Biochemist: A tryptophan sits on one of the target's strands, just past a loop holding two prolines and a histidine. The protein is a bacterial DUF3459 domain-containing protein, or perhaps one domain of it, and the binder is a nanobody, numbered sequentially along its chain.

The target: MYRLHQELIGLRRRHRWLHRARTEAVHVANEQLVYRSAGDGGRLLVALNLADAPARVPAPGAGELLAGAATVGGGSAQLPPHGWAVLAG

The starting nanobody: QVQLVESGGGSVQAGGSLRLSCAASGVTGEIIGMGWFRQAPGKQREFVAAIMVPYGIKYYADSVKGRFTITRDNAKNTMYLQMDSLKPEDTAVYYCNALIRDEYGEFSLYWGQGTQVTVSS

Structure prediction before any mutation:
């Protein structure tokens, strides 16, 4: 009993990422999703375009394209059809 | 622990071919996307090719379109980049990457260590 209590306290501390959830939705639409995730290495924007057509999505504070394919500028990102991108920021 | 390992780099004459591999291990979540970037000395890293894994949809930089082909073996979690009609301008370190979604919906980005491709004129 005492050990289990201590383990649950430790689990809550280890699962502070759920309490500290640094993932926030930036844009949620029927066919596009943008959210920001934070971690030890810095913040990331993850953008998904599920549509059969190119889409421009909000990407506030986005910098360098880290992975996937996108054109970034002016606080937005242009994604190809069924595209994905990870941006610094 | 997710790890990405590139292989298949080397030296080749202009007009030749190489095939790069990127093997993903330790994956417990869903691979959403995989791709290739390259970096030549003194230049910024540039996009080469990517795949949206659940749909099998592929994208290429204009500079490689028609010459490079990205494919994936789902059973092995391995992505390939077939590079044909190679040019000296393709000389770079090639990096693979993968966007993985865990069971809680959190995305993480992983990178390989890179593999050198050198194309001689």
């Amino acid at each position: 009993m005492y050990r289990l209590h201590q383990e649950l306290i430790g689990l809550r501390r280890r699962h502070r990422w759920l309490h500290r959830a640094r993932t926030e939705a930036v844009h949620v639409a029927n066919e596009q999703l943008v959210y920001r995730s934070a971690g030890d290495g810095g913040r990331l924007l993850v953008a998904l375009n599920l549509a059969d057509a190119p889409a421009r999505v909000p990407a506030p504070g986005a910098g360098e394209l880290l992975a996937g394919a996108a054109t970034v500028g002016g606080g937005s990102a242009q994604l190809p059809p069924h595209g994905w991108a990870v941006l610094a920021g | 622990q997710v790890q990405l390992v590139e292989s298949g780099g080397g030296s080749v004459q202009a007009g030749g071919s190489l095939r790069l591999s990127c093997a993903a291990s330790g994956v417990t979540g869903e691979i959403i996307g995989m791709g290739w970037f390259r970096q030549a000395p003194g230049k910024q890293r540039e996009f080469v090719a990517a795949i949206m894994v659940p749909y099998g949809i592929k994208y290429y930089a204009d500079s490689v379109k028609g010459r490079f082909t990205i494919t994936r073996d789902n059973a092995k979690n391995t992505m390939y980049l077939q590079m044909d009609s190679l040019k000296p301008e393709d000389t770079a370190v090639y990096y693979c990457n993968a966007l993985i979604r865990d069971e809680y919906g959190e995305f993480s980005l992983y990178w390989g260590q890179g593999t050198q491709v050198t194309v001689s004129s």

Structural biologist: The structures are predictions, and every change in binding comes from a model scoring them, not from measurement. The starting nanobody, our initial working design, has no reliable docking position.

Biochemist: The first trial gives the binder alanine in place of Gly33, aspartate in place of Tyr104 and arginine in place of Glu106.

Structural biologist: Predicted binding is reduced. Neither version docks convincingly, so contacts offer no explanation.

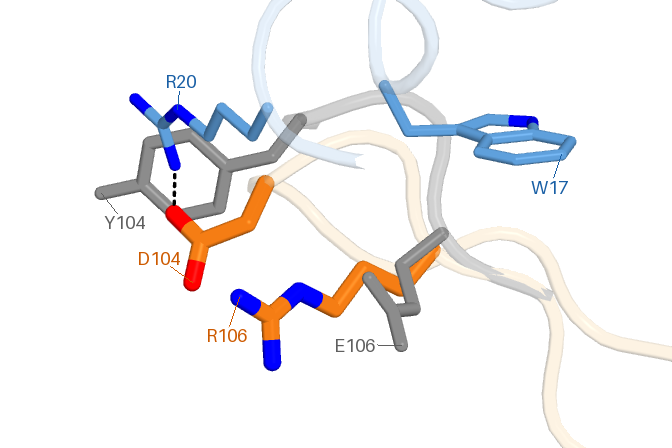
Arg106 and Asp104 near target Trp17 and Arg20, with old side chains overlaid in gray, new ones orange and target residues blue. Here and below, any dashes link polar atoms that lie close in one sampled model; the text follows the consensus of the predictions, so the two can differ.

Biochemist: What about leucine in place of Gly35, phenylalanine in place of Tyr55 and proline in place of Tyr104?

Structural biologist: That is inferior by the score. These swaps span all three binding loops, and none can be blamed individually.

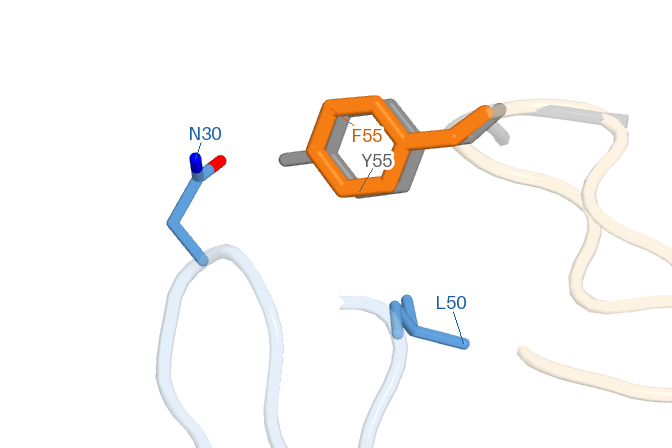
Phenylalanine in place of Tyr55, with target Asn30 and Leu50.

Biochemist: Arginine in place of Leu109, in CDR3?

Structural biologist: Predicted binding is weaker. A hydrophobic side chain becomes charged, and the docking stays uncertain.

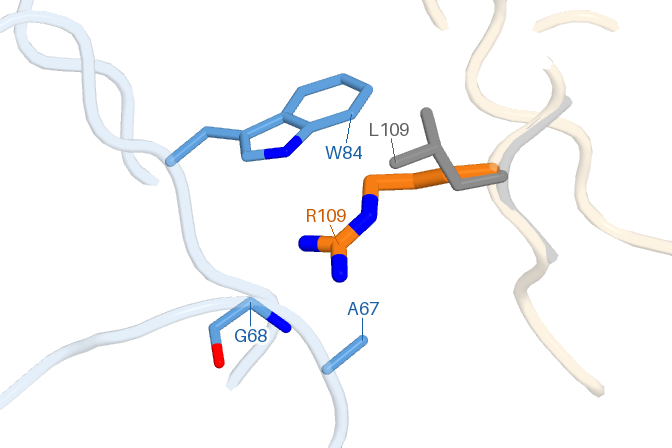
Arginine in place of Leu109, with target Ala67, Gly68 and Trp84.

Biochemist: And alanine in place of Leu109?

Structural biologist: Also inferior by the score, and still unsettled. Both swaps together suggest that leucine's hydrophobic bulk is useful.

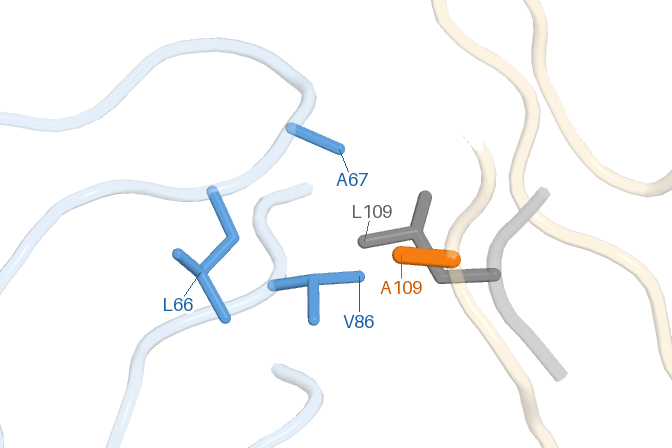
Alanine in place of Leu109, with target Leu66, Ala67 and Val86.

Biochemist: Phenylalanine in place of Leu99, in the same loop?

Structural biologist: It reduces predicted binding. The ring may be too bulky, though no dependable pose confirms that.

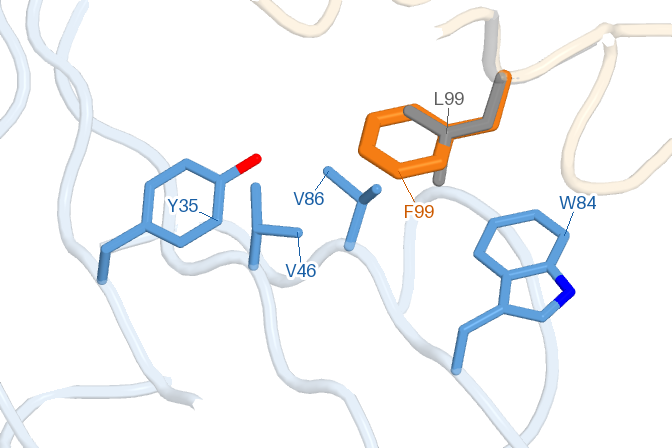
Phenylalanine in place of Leu99, with target Tyr35, Val46, Trp84 and Val86.

Biochemist: Next, leucine in place of both Gly33 and Ile51, with lysine in place of Tyr59.

Structural biologist: Predicted binding comes out weaker, with no trustworthy contacts to say why.

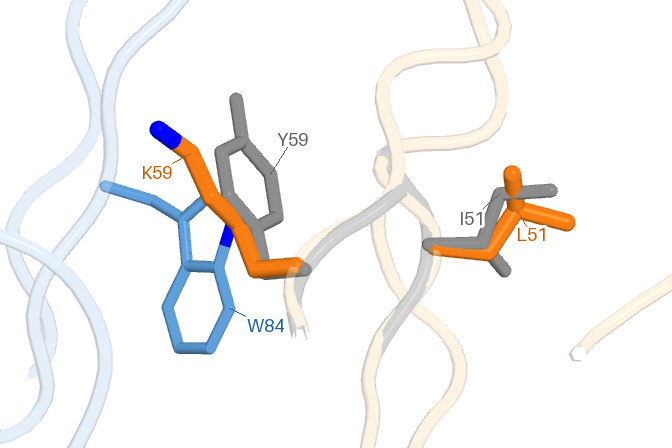
Lys59 and Leu51 with target Trp84.

Biochemist: Threonine in place of Glu106?

Structural biologist: Predicted binding is essentially unchanged. Removing this CDR3 charge leaves the docking unresolved.

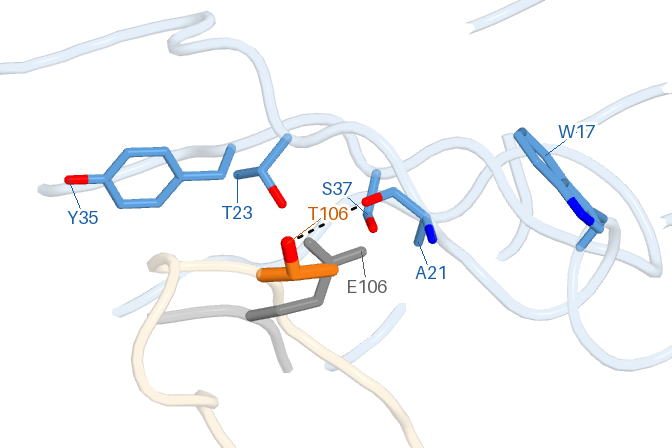
Threonine in place of Glu106, with target Thr23, Tyr35 and Ser37.

Biochemist: Next door, glutamine in place of Phe107?

Structural biologist: That weakens predicted binding. The pose remains uncertain, but a polar amide may be a poor substitute for the hydrophobic ring.

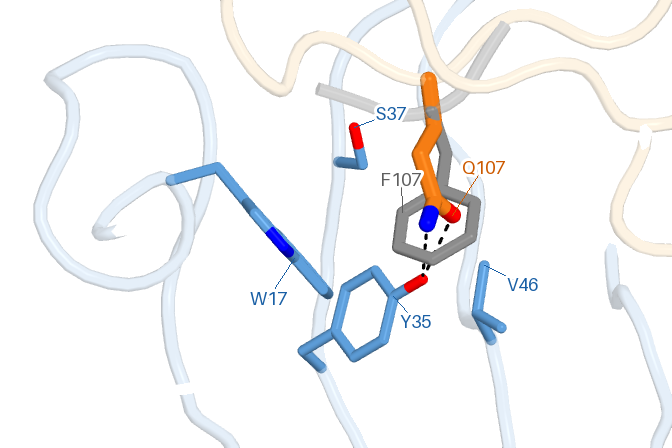
Glutamine in place of Phe107, with target Tyr35, Ser37 and Val46.

Biochemist: Serine in place of Gly35, phenylalanine in place of Leu99 and leucine in place of Phe107?

Structural biologist: The trio is inferior by the score and finds no firm placement. Phe99 is already unfavorable alone, so this says little about the others.

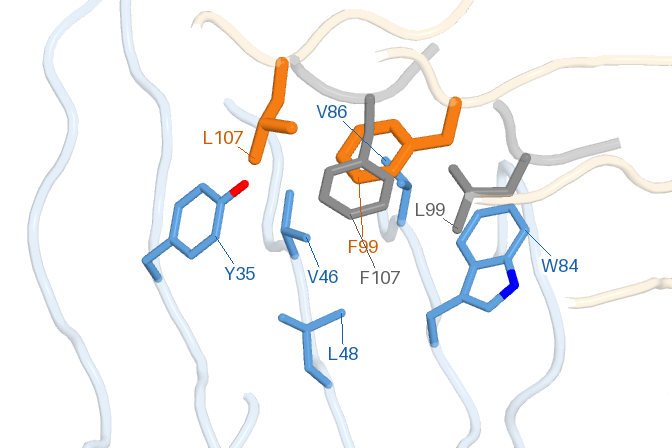
Phe99 and Leu107 with target Tyr35, Val46 and Trp84.

Biochemist: Glycine in place of Ala50, valine in place of Ile57 and tryptophan in place of Phe107?

Structural biologist: Predicted binding is reduced. Two CDR2 side chains shrink and a CDR3 ring grows, without a credible interface to interpret. The original remains the working design.

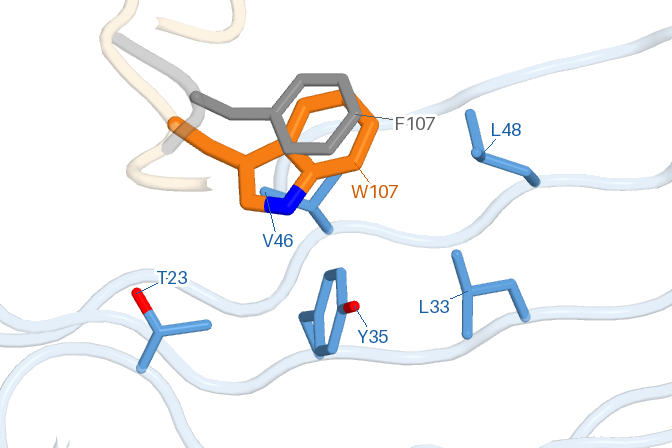
Tryptophan in place of Phe107, with target Tyr35, Val46 and Leu48.

Biochemist: Serine in place of Ile57, in CDR2?

Structural biologist: Predicted binding is improved, and the nanobody now docks confidently. Ser57 rests against the target's His82 and hydrogen-bonds to it. A small hydroxyl-bearing side chain plausibly suits that polar ring better than isoleucine, which cannot offer such a bond. This becomes the working design.

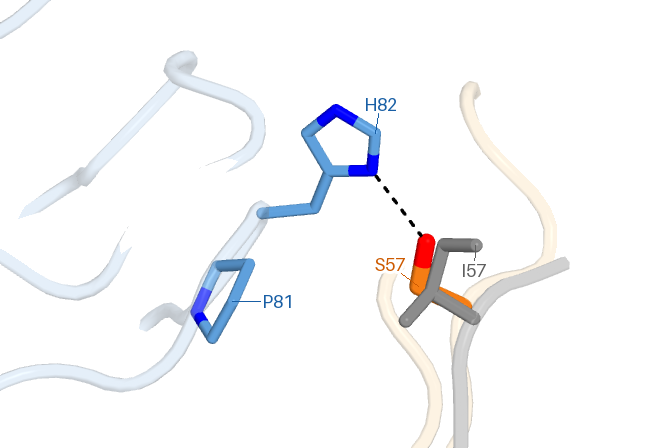
Serine in place of Ile57, with target Pro81 and His82.

Biochemist: On that design, arginine in place of Met52, glycine in place of Glu106 and leucine in place of Phe107?

Structural biologist: Predicted binding stays about level, although the pose shifts. Like methionine, Arg52 lies against target His82 and Trp84, and it adds hydrogen bonds to the target backbone at Asn49, His82 and Gly83. Gly106 gives up glutamate's bonds to target Thr23. Leu107 still touches target Tyr35 and Val46, but loses Leu48 and a backbone bond to Ser37.

Elsewhere, binder Ala50 and Tyr59 gain contacts, while Ser57 lets go of target His82. Gains and losses may cancel, and the swaps are not kept.

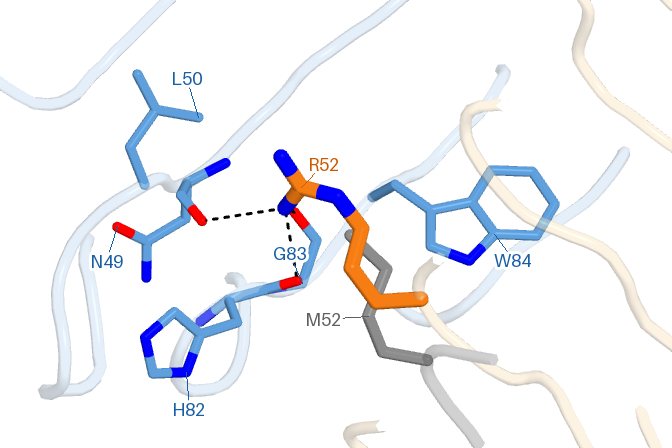
Arginine in place of Met52, with target Asn49, His82, Gly83 and Trp84.

Biochemist: Threonine in place of Met52, asparagine in place of Asp102 and proline in place of Phe107?

Structural biologist: Predicted binding is far weaker, and the pose becomes unreliable. Asp102 has no lasting contact to lose, but the other two do. Proline lacks both phenylalanine's reach and a backbone NH, making it a suspect, though this trial cannot isolate it.

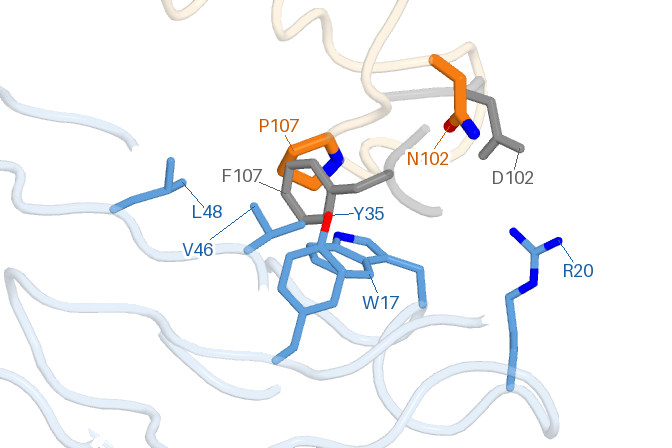
Pro107 and Asn102 with target Arg20, Tyr35, Val46 and Leu48.

Biochemist: Just threonine in place of Phe107?

Structural biologist: Predicted binding is sharply reduced, and confident docking disappears. The phenylalanine lies across target Tyr35, Val46 and Leu48. Threonine is probably too short and polar to cover that hydrophobic patch, which also fits the glutamine result.

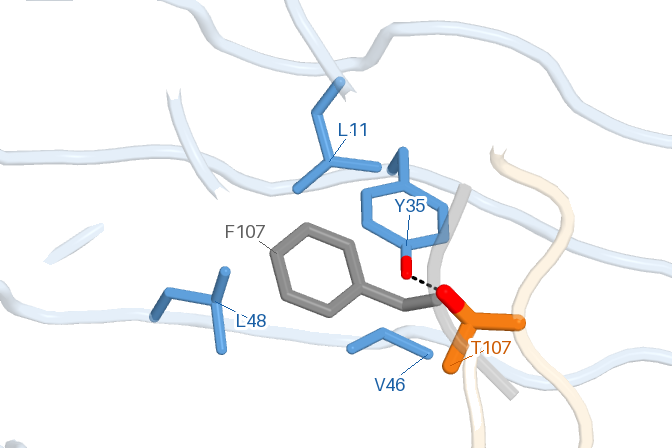
Threonine in place of Phe107, with target Tyr35, Val46 and Leu48.

Biochemist: Isoleucine in place of Leu99?

Structural biologist: It is far inferior by the score, with no settled pose. Leu99 nestles against Val46, Trp84 and Val86 on the target's strands. Isoleucine is the same size but branches nearer the backbone. Since phenylalanine is also unfavorable, shape appears to matter beyond hydrophobicity.

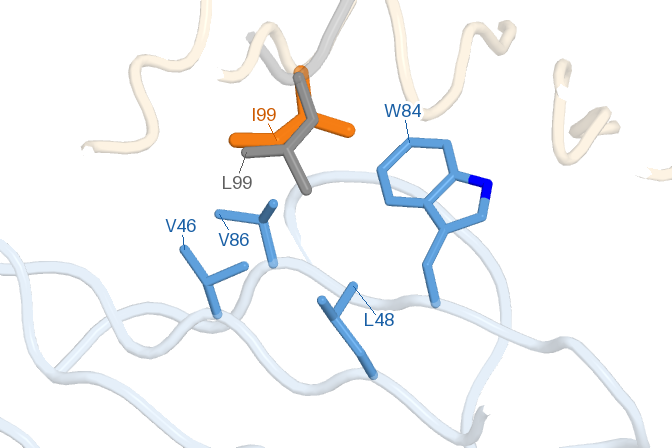
Isoleucine in place of Leu99, with target Val46, Trp84 and Val86.

Biochemist: Asparagine in place of Met52?

Structural biologist: Predicted binding is stronger. Methionine's packing against target His82 and Trp84 gives way to a hydrogen bond with the His82 backbone. Binder Ala50 now meets target Gly68, and binder Tyr59 trades packing on His82 for contact with Ala69 and a bond to the Gly83 backbone. A salt bridge from binder Arg45 to target Glu64 is lost.

The compact amide may let CDR2 seat better. Arginine also bonds to that backbone without a net gain, but its companion swaps blur the comparison. Asn52 joins the working design.

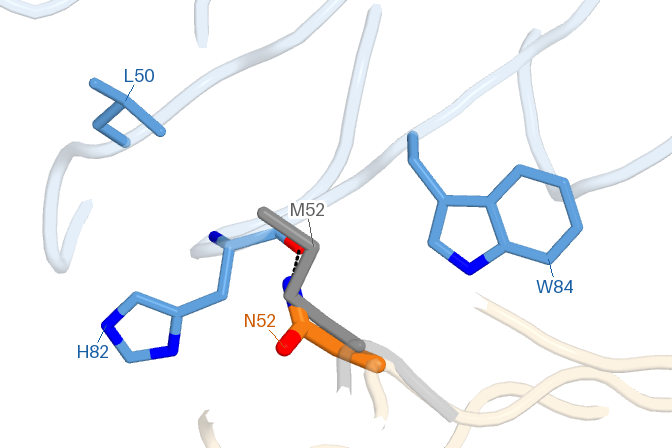
Asparagine in place of Met52, with target Leu50, His82 and Trp84.

Biochemist: Serine in place of Glu30, glutamate in place of Met34 and alanine in place of Pro54?

Structural biologist: The combination is superior by the score and is carried forward. Contacts don't explain why. Binder positions 30 in CDR1 and 54 in CDR2 make no consistent contact before or after, and either side chain at 34 only grazes target Trp84. No single swap can take the credit.

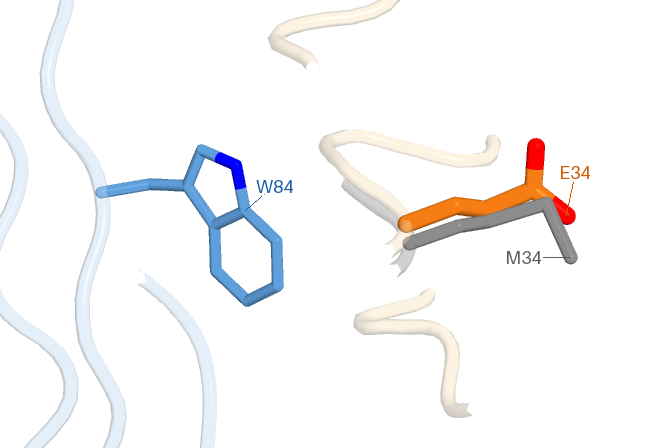
Glutamate in place of Met34, with target Trp84.

Biochemist: Phenylalanine in place of Tyr55?

Structural biologist: Predicted binding is effectively unchanged. Either ring leans on target His82, suggesting that the hydroxyl adds little. The working design keeps tyrosine.

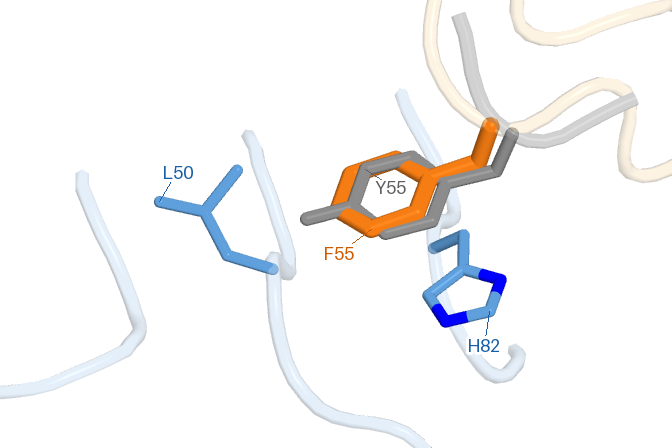
Phenylalanine in place of Tyr55, with target Leu50 and His82.

Biochemist: Which design comes out best overall?

Structural biologist: The one carrying Ser30, Glu34, Asn52, Ala54 and Ser57. Its interface is confidently modelled, and predicted binding is far stronger than at the start.

Its sequence: QVQLVESGGGSVQAGGSLRLSCAASGVTGSIIGEGWFRQAPGKQREFVAAINVAYGSKYYADSVKGRFTITRDNAKNTMYLQMDSLKPEDTAVYYCNALIRDEYGEFSLYWGQGTQVTVSS

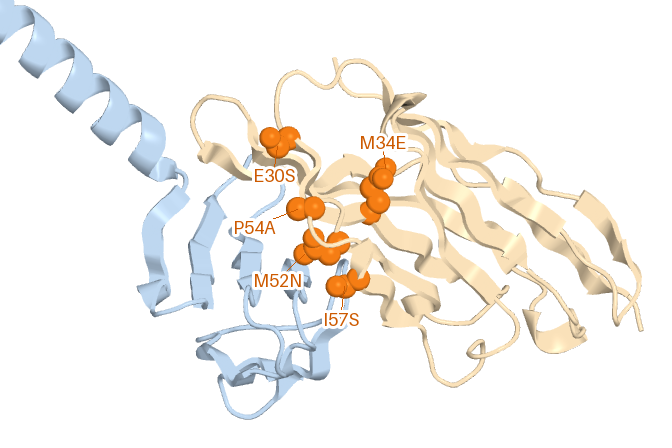
The final complex, with the target pale blue, the binder pale orange and side chains that differ from the start as orange spheres.

Biochemist: So what does this target want from a binder?

Structural biologist: The predictions favor hydrophobic cover for its strands: binder Leu99 against target Val46, Trp84 and Val86, Phe107 against Tyr35 and Val46, and Leu109 against Ala67 and Val86. The binder's framework aromatics Phe37, Phe47 and Trp111 cover the target loop from Leu65 to Ala69, though no swap tests them.

Around target His82, the predictions favor small hydrogen-bonding side chains at binder positions 52 and 57, namely asparagine and serine, with an aromatic ring at 55. Binder Tyr59 adds bonds to the target backbone from Pro81 to Gly83, and the backbone of binder Ile51 bonds to target Trp84.

They argue against threonine or glutamine at binder position 107, arginine or alanine at 109, and reshaping Leu99, even into its isomer.